# Refining a nanobody against an antibiotic biosynthesis monooxygenase

The starting design is a nanobody (VHH) that sits against a helix and the adjoining loop of its target, an antibiotic biosynthesis monooxygenase from Actinomycetes. All structures and binding changes here are computed, and none has been checked by measurement.

Target sequence: MVPLIAIVELHIDVTKADDAKTAIREMLSETRSFDGCERVDVLVDQDDPGHLRLYEVWETKEHNAAYSQWRRGPGRSTSLGPLLTTTPASAKFAVDDSI

Starting nanobody: EVQLQASGGGLVQAGGSLRLSCAASGRTSDLLMTAWFRQAPGKEREFVTAIKWIRGSTSYTDSVKGRFTISRDNAKNTVYLEMNSLKPEDTAVYYCATVLLGGSGRPKDENSYDYWGQGTQVTVSS

Co-folded model of the target and the binder:
Amino acid sequence: MVPLIAIVELHIDVTKADDAKTAIREMLSETRSFDGCERVDVLVDQDDPGHLRLYEVWETKEHNAAYSQWRRGPGRSTSLGPLLTTTPASAKFAVDDSI
Amino acid sequence: EVQLQASGGGLVQAGGSLRLSCAASGRTSDLLMTAWFRQAPGKEREFVTAIKWIRGSTSYTDSVKGRFTISRDNAKNTVYLEMNSLKPEDTAVYYCATVLLGGSGRPKDENSYDYWGQGTQVTVSS
């Protein structure tokens, strides 16, 4: 069993920050409750308050894949996109304990 | 500021059934996951099962799969553990524990749980 780390880049419109944070909070309550989701941290770029990064830890890559598929269908958020300045980007990593 | 009250333990013969309850009170709007742990005499406390509140995702240790069922009632902020086909090795004090939103979603990590209930004794006679 190999943990998966997902890093999601978000750029919010700072003029709509309260709405964006509310939408993100609601979205992440679903994410955190998904099977295999072990942790989600919301990181704020100290040089750019509109740049957020989600640090997600998943039990396996299959758990994250099932979640991602759900977000492309029944779990699609329509409220967050208008509050962002760019399309979200996601990158996937495994932990290398040998270093 | 979350209080957990576990109840429903007792003495039962092998093959019997019991139903445990874990009722949460206080700040219950932010619950992420509630779990049951158990501790038998002379043994370390071990994970039994957990349920996540919003989506109902469940996790079970291998030795109880197919015999135990965890469920929740969101309106009552209560988690239930239905224990069937009980064996003497299920004898233990059972504790419920809860983690809040923003905390760990790793069910087996007992050190990550924010609030613990008092235990309820389950004794399975042979």
């Amino acid at each position: 069993m190999v943990p998966l780390i997902a890093i999601v880049e978000l750029h919010i419109d700072v003029t709509k920050a309260d709405d964006a944070k509310t939408a993100i909070r609601e979205m992440l309550s679903e994410t955190r409750s998904f099977d295999g989701c072990e942790r989600v941290d919301v990181l704020v770029d100290q040089d750019d308050p509109g740049h957020l990064r989600l640090y997600e830890v998943w039990e396996t890559k299959e758990h994250n894949a099932a979640y991602s598929q759900w977000r492309r269908g029944p779990g699609r958020s329509t409220s967050l996109g208008p509050l962002l300045t760019t399309t979200p980007a996601s990158a996937k990593f495994a932990v290398d304990d040998s270093i | 500021e979350v209080q957990l009250q576990a109840s429903g333990g007792g003495l039962v013969q092998a093959g019997g059934s019991l139903r445990l309850s874990c009722a949460a009170s206080g700040r219950t709007s932010d619950l992420l996951m509630t779990a049951w742990f158990r501790q038998a005499p002379g043994k370390e406390r071990e994970f039994v099962t957990a349920i996540k509140w919003i989506r109902g995702s469940t996790s079970y240790t291998d030795s109880v799969k197919g015999r135990f069922t965890i469920s929740r009632d969101n309106a009552k902020n209560t988690v239930y553990l239905e224990m069937n086909s009980l064996k003497p090795e299920d004898t233990a004090v059972y504790y419920c524990a809860t983690v809040l939103l923003g905390g760990s979603g790793r069910p087996k990590d007992e050190n990550s749980y924010d609030y613990w209930g008092q235990g309820t004794q389950v004794t399975v006679s042979s």

Residues are numbered sequentially along each chain, without an antibody numbering scheme. Much of the contact comes from the binder's CDR2. Its K52 hydrogen-bonds to the backbone of target R32, F34 and C37, while its I54 and R55 flank target S33, and its S57 hydrogen-bonds to target D35. In CDR1, binder L32 rests on target R32 and S33. In CDR3, binder G105 and R106 meet target E38, on a strand, through a backbone hydrogen bond and a salt bridge respectively.

Each trial makes substitutions in the running best, initially this design.

## Trial 1: P107V

With P107V in CDR3, predicted affinity falls. The proline has no steady contact with the target, yet the valine variant cannot be placed with confidence. Contacts do not explain this, though proline's rigid ring may help position the neighbouring binder residues G105 and R106. The starting design stays.

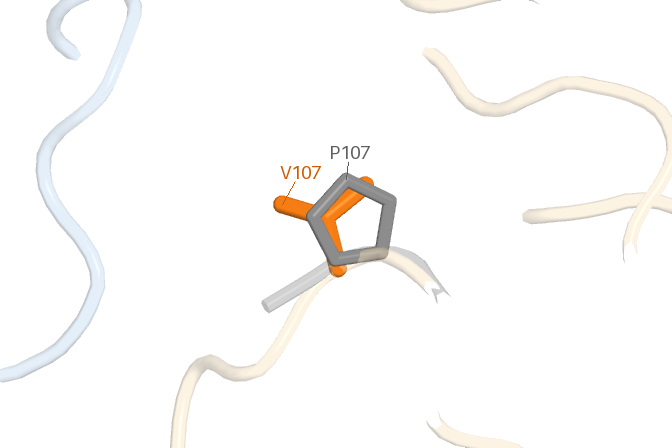
P107V laid onto the earlier design's pose, with the old side chain gray and the new one orange; target residues, blue in close-ups, are too distant to appear here. These views use one predicted model apiece and draw its polar contacts as dashes; a bond that most other predictions lack is treated as absent in the text.

## Trial 2: L101D

L101D, also in CDR3, is predicted to bind better. The leucine has no regular partner, whereas the aspartate lies against target S29, hydrogen-bonds to it and forms a salt bridge with target R32. A carboxylate appears well matched to the hydroxyl and positive charge on this helix face. This variant becomes the running best.

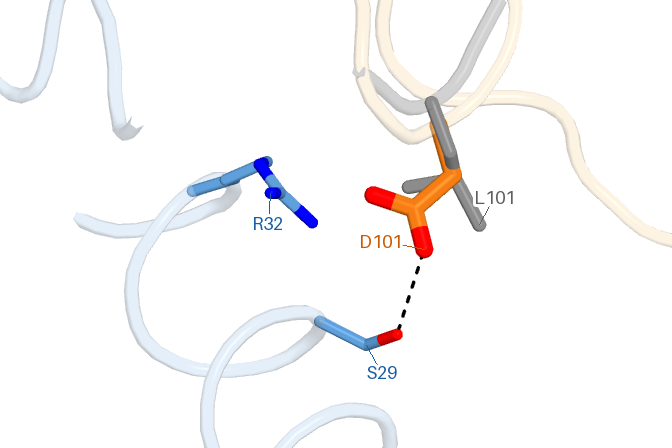
L101D beside target S29 and R32.

## Trial 3: I54R/R106F

I54R/R106F underperforms badly in silico and is dropped. In the running best, binder I54 covers target S29 and S33, and binder R106 pairs with target E38. The variant has no reliable pose. Adding a long cation at the helix or removing the salt bridge could each be responsible.

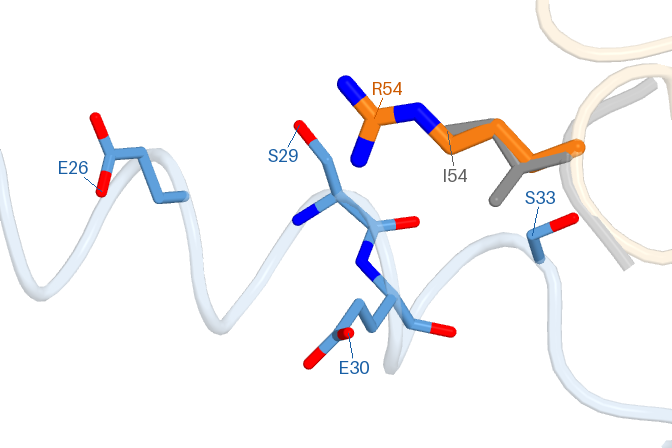
I54R laid onto the earlier pose, with target E26, S29, E30 and S33.

## Trial 4: S57T/G103A

Predicted binding is much weaker with S57T/G103A. Beforehand, binder S57 sits against target D35 and binder G103 only grazes target R39; afterwards, the nanobody's placement is uncertain. Each substitution adds just a methyl group, suggesting that space or backbone freedom is limited in at least one spot. Neither is kept.

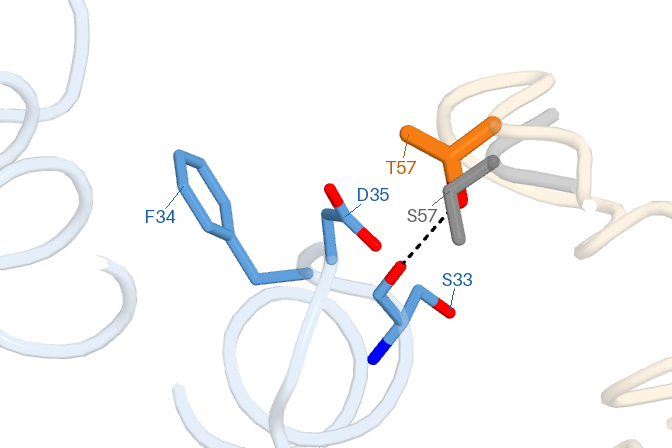
S57T with target S33, F34 and D35.

## Trial 5: M33A/D101L

M33A/D101L makes the modelled interaction far weaker and is discarded. Restoring leucine removes the carboxylate that engages target S29 and R32, and no convincing pose emerges. That reverses the gain of trial 2. Binder M33 has no steady target contact, but shortening it might add to the damage by loosening support for the loops.

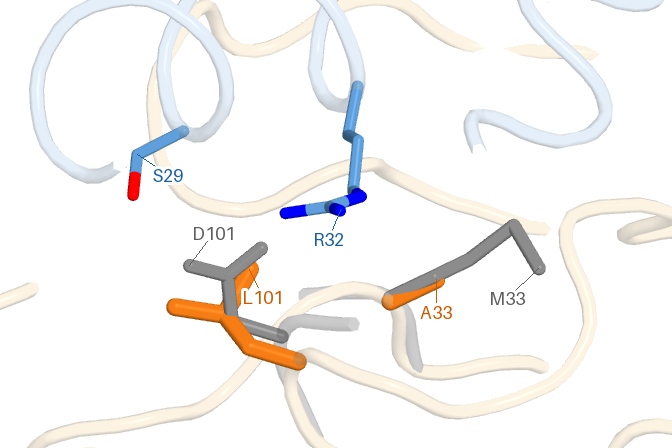
D101L and M33A laid onto the earlier pose, with target S29 and R32.

## Trial 6: I54L/G105Y

I54L/G105Y is predicted to bind much worse, so the running best stands. Binder I54 normally lies on the target helix, and binder G105 bonds backbone to backbone with target E38. The variant's contacts cannot be read with confidence, leaving both the shifted branch at 54 and the bulky ring at 105 as possible causes.

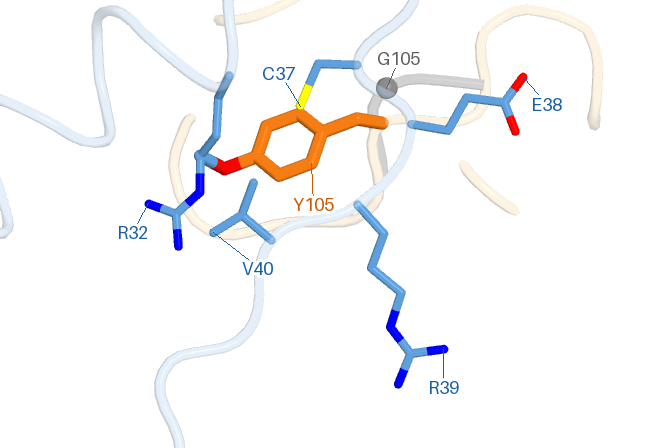
G105Y with target R32, C37, E38, R39 and V40.

## Trial 7: L32Y

Predicted affinity falls sharply with L32Y in CDR1. The binder's leucine leans on target R32, while the tyrosine variant finds no dependable placement. Because this substitution comes alone, the loss belongs to it, perhaps because a large, rigid ring fits poorly where a smaller aliphatic group sits. Leucine stays.

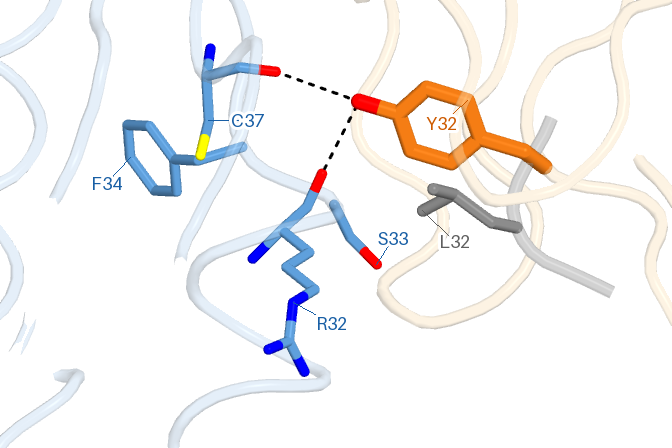
Binder L32Y with target R32, S33, F34 and C37.

## Trial 8: R55L

R55L in CDR2 leaves predicted binding about the same. Like the arginine, the leucine touches target S33, F34 and W70 and hydrogen-bonds to S33 through its backbone; it also reaches target E30. This partly aromatic patch seems not to need a positive charge. With no clear gain, the running best keeps arginine.

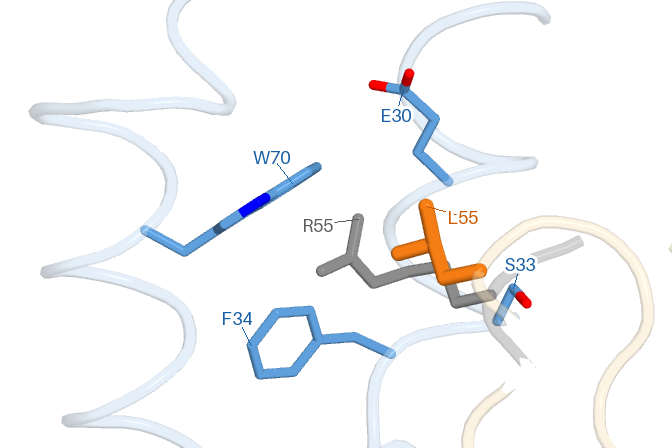
R55L with target E30, S33, F34 and W70.

## Trial 9: R55L/G102K

R55L/G102K outperforms the running best in silico and replaces it. Binder L55 repeats its contacts from trial 8. Where binder G102 merely brushes target R32 and R39, the lysine lies against R32, although binder D101 loses its hold on target S29. Since R55L alone is neutral, the gain points to G102K, at least alongside L55, possibly through the surface its long side chain supplies.

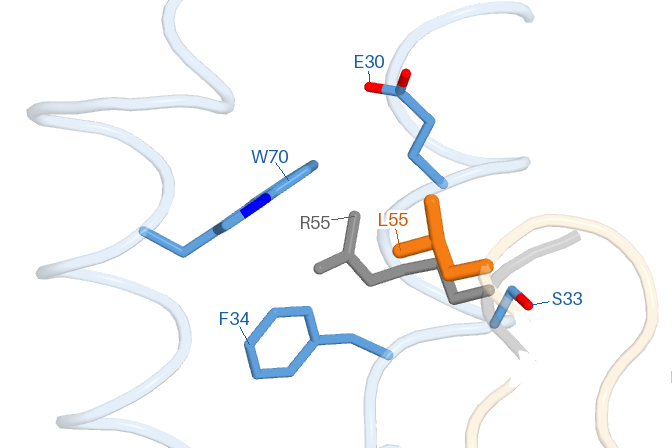
The R55L substitution of this pair, with target E30, S33, F34 and W70.

## Trial 10: W53T/I54Q

The modelled interaction gets weaker with W53T/I54Q, and neither is carried forward. Binder position 53 hardly meets target S33 before or after. Glutamine at 54 keeps the backbone hydrogen bond and gains a hydrogen bond to target S29, but gives up isoleucine's packing against S33. Binder K102 also leaves target R32. Lost packing may outweigh the new bond, or the tryptophan may help shape CDR2.

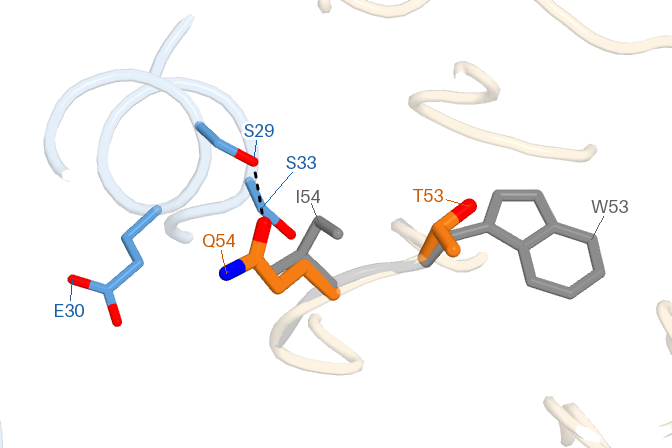
I54Q and W53T with target S29, E30 and S33.

## Trial 11: I54E/G105F

With I54E/G105F, predicted affinity falls steeply. Binder I54 now rests on target E30 and S33, so a glutamate there could be repelled by E30. Phenylalanine, meanwhile, replaces the glycine bonded to target E38. The variant yields no trustworthy pose, the two effects cannot be separated, and both substitutions are set aside.

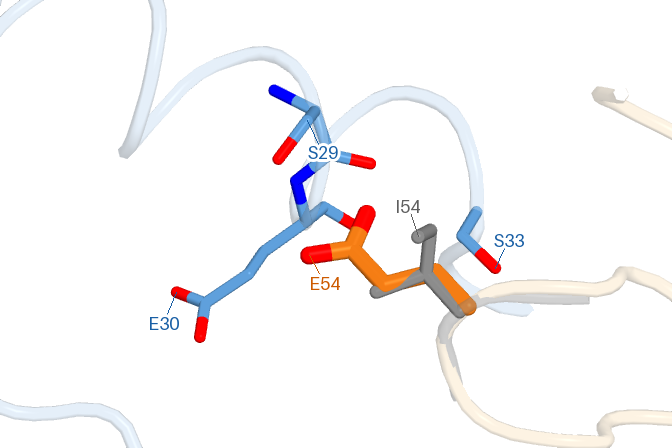
I54E laid onto the earlier pose, with target S29, E30 and S33.

## Trial 12: G105Y/R106K

G105Y/R106K is predicted to bind far worse and is rejected. The tyrosine retains the backbone bond to target E38, hydrogen-bonds to target R32 and spreads over R32, C37, E38 and R39. Binder D101 also gains a backbone hydrogen bond to target R32.

However, lysine at 106 touches target E38 without arginine's salt bridge, and binder K102 comes away from target R32. Those losses, or strain from replacing glycine, may cost more than the added contacts return.

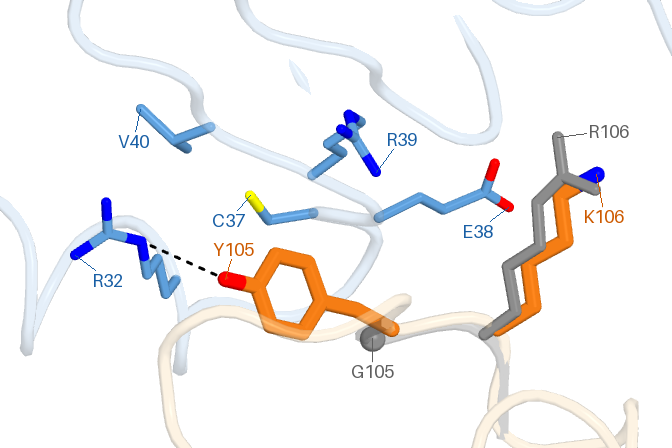
G105Y and R106K with target R32, C37, E38, R39 and V40.

## Trial 13: L55I

Predicted binding is weaker with L55I. Isoleucine meets the same target residues as leucine, E30, S33, F34 and W70, and binder S57 even gains a hydrogen bond to the backbone of target S33. The contacts do not account for the decline; branching closer to the backbone may simply fit less well. The running best is unchanged.

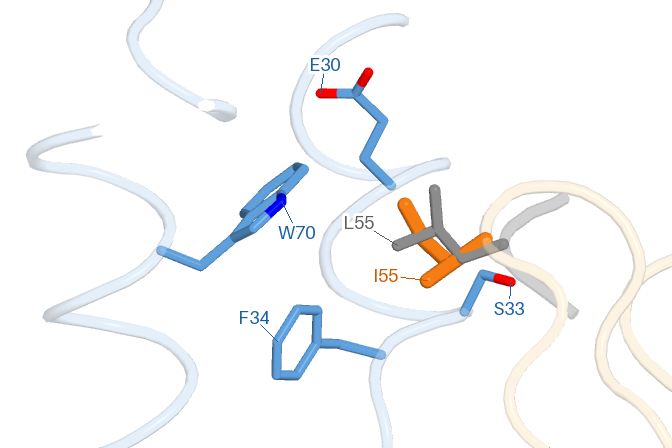
L55I with target E30, S33, F34 and W70.

## Trial 14: G105R

G105R underperforms by a wide margin in silico. Glycine's backbone pairs with that of target E38, and although arginine might seem a natural partner for this acid, the variant cannot be positioned reliably. This lone substitution suggests that the loop relies on glycine's small size or unusual backbone angles, consistent with trials 6, 11 and 12. Glycine remains.

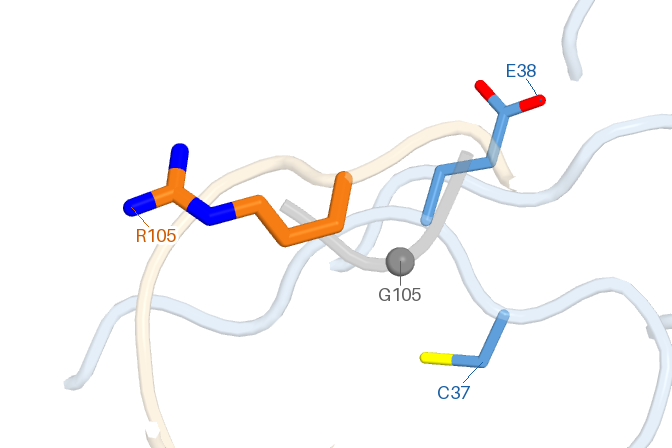
G105R beside target C37 and E38.

## Trial 15: L55F/S57A

With L55F/S57A, predicted affinity rises. Phenylalanine covers target E30, S33, F34 and W70 without leucine's backbone hydrogen bond, and alanine stays against target D35 without serine's hydrogen bond. Binder D101 regains contact with target S29, while binder K102 comes near the like charge of target R25.

An aromatic ring beside target F34 and W70 could plausibly repay the lost bonds, but neither substitution is tested alone. Both enter the running best.

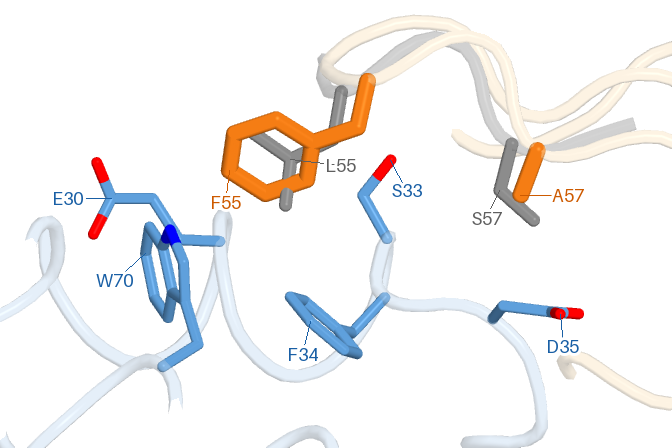
L55F and S57A with target E30, S33, F34, D35 and W70.

## Trial 16: A57I/G103R

The modelled interaction gets much weaker with A57I/G103R, so neither is adopted. Isoleucine still touches target D35, arginine lacks even glycine's faint contact with target E38, and binder D101 gains a hydrogen bond to target S29. These shifts explain little. A larger hydrophobic group beside an acid, or lost flexibility in CDR3, might be the cost.

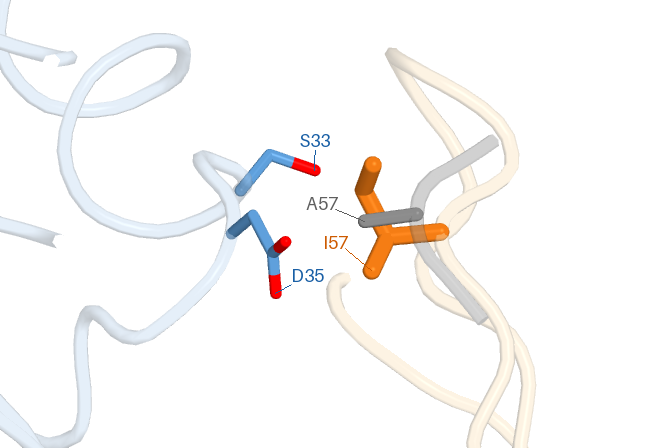
A57I with target S33 and D35.

## Trial 17: R106G

R106G is predicted to bind worse. By now binder R106 lies against target E38 without a salt bridge, and glycine all but loses that contact. The bridge between binder D101 and target R32 also disappears, hinting that R106 helps organize CDR3 as well as touching the target. Arginine is retained.

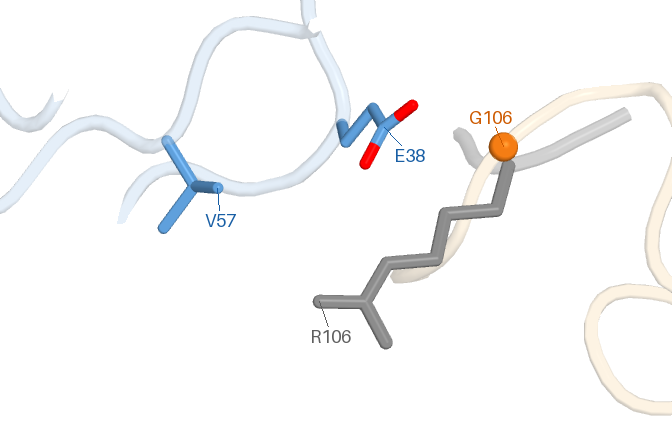
R106G with target E38 and V57.

## Trial 18: L32F/A57P

Predicted binding is far weaker with L32F/A57P, and the pair is dropped. Binder L32 rests on target R32 and S33, and binder A57 on target D35, but the variant has no well-defined placement. The ring at 32 recalls trial 7, while proline could separately distort the CDR2 backbone.

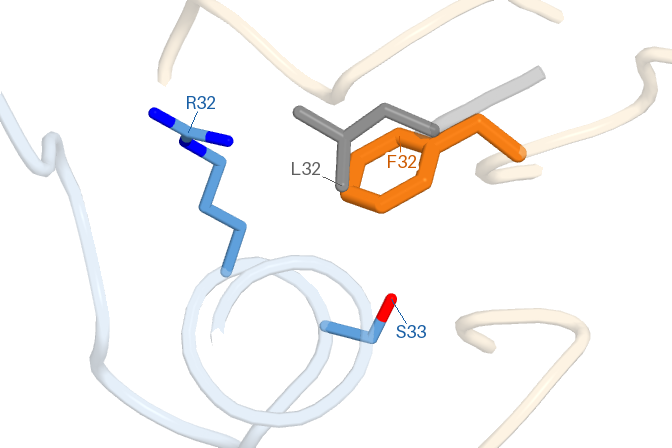
Binder L32F with target R32 and S33.

## The resulting design

The overall best is the design from trial 15. It differs from the start by R55F/S57A/L101D/G102K and is predicted to bind far better, with a confidently modelled interface.

Final sequence: EVQLQASGGGLVQAGGSLRLSCAASGRTSDLLMTAWFRQAPGKEREFVTAIKWIFGATSYTDSVKGRFTISRDNAKNTVYLEMNSLKPEDTAVYYCATVLDKGSGRPKDENSYDYWGQGTQVTVSS

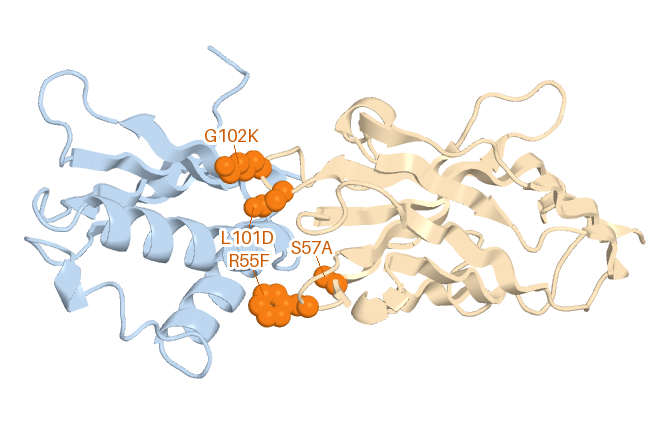
The whole final complex, with the target pale blue, the binder pale orange and side chains that differ from the start as orange spheres.

## What this target wants from a binder

The predictions favor a binder that covers the target's helix around S29 to S33 and follows the loop to E38. In CDR2, that means K52 reaching the target backbone (a position never varied), isoleucine at 54 against the helix, and phenylalanine at 55 beside target F34 and W70, together with a small alanine at 57. In CDR1, leucine is preferred at 32.

In CDR3, the predictions favor aspartate at 101 to pair with target R32, lysine at 102 to lie along that same residue, glycine at 105 for the backbone bond to target E38, arginine at 106 against E38, and proline at 107.

They argue against aromatic rings at binder position 32, bulky residues at 105 and isoleucine at 55. Replacing binder I54 or G103, or putting threonine, isoleucine or proline at 57, also looks risky, though that evidence comes only from paired substitutions. Extra hydrogen bonds are a poor guide by themselves: several variants gain them and are still predicted to bind worse.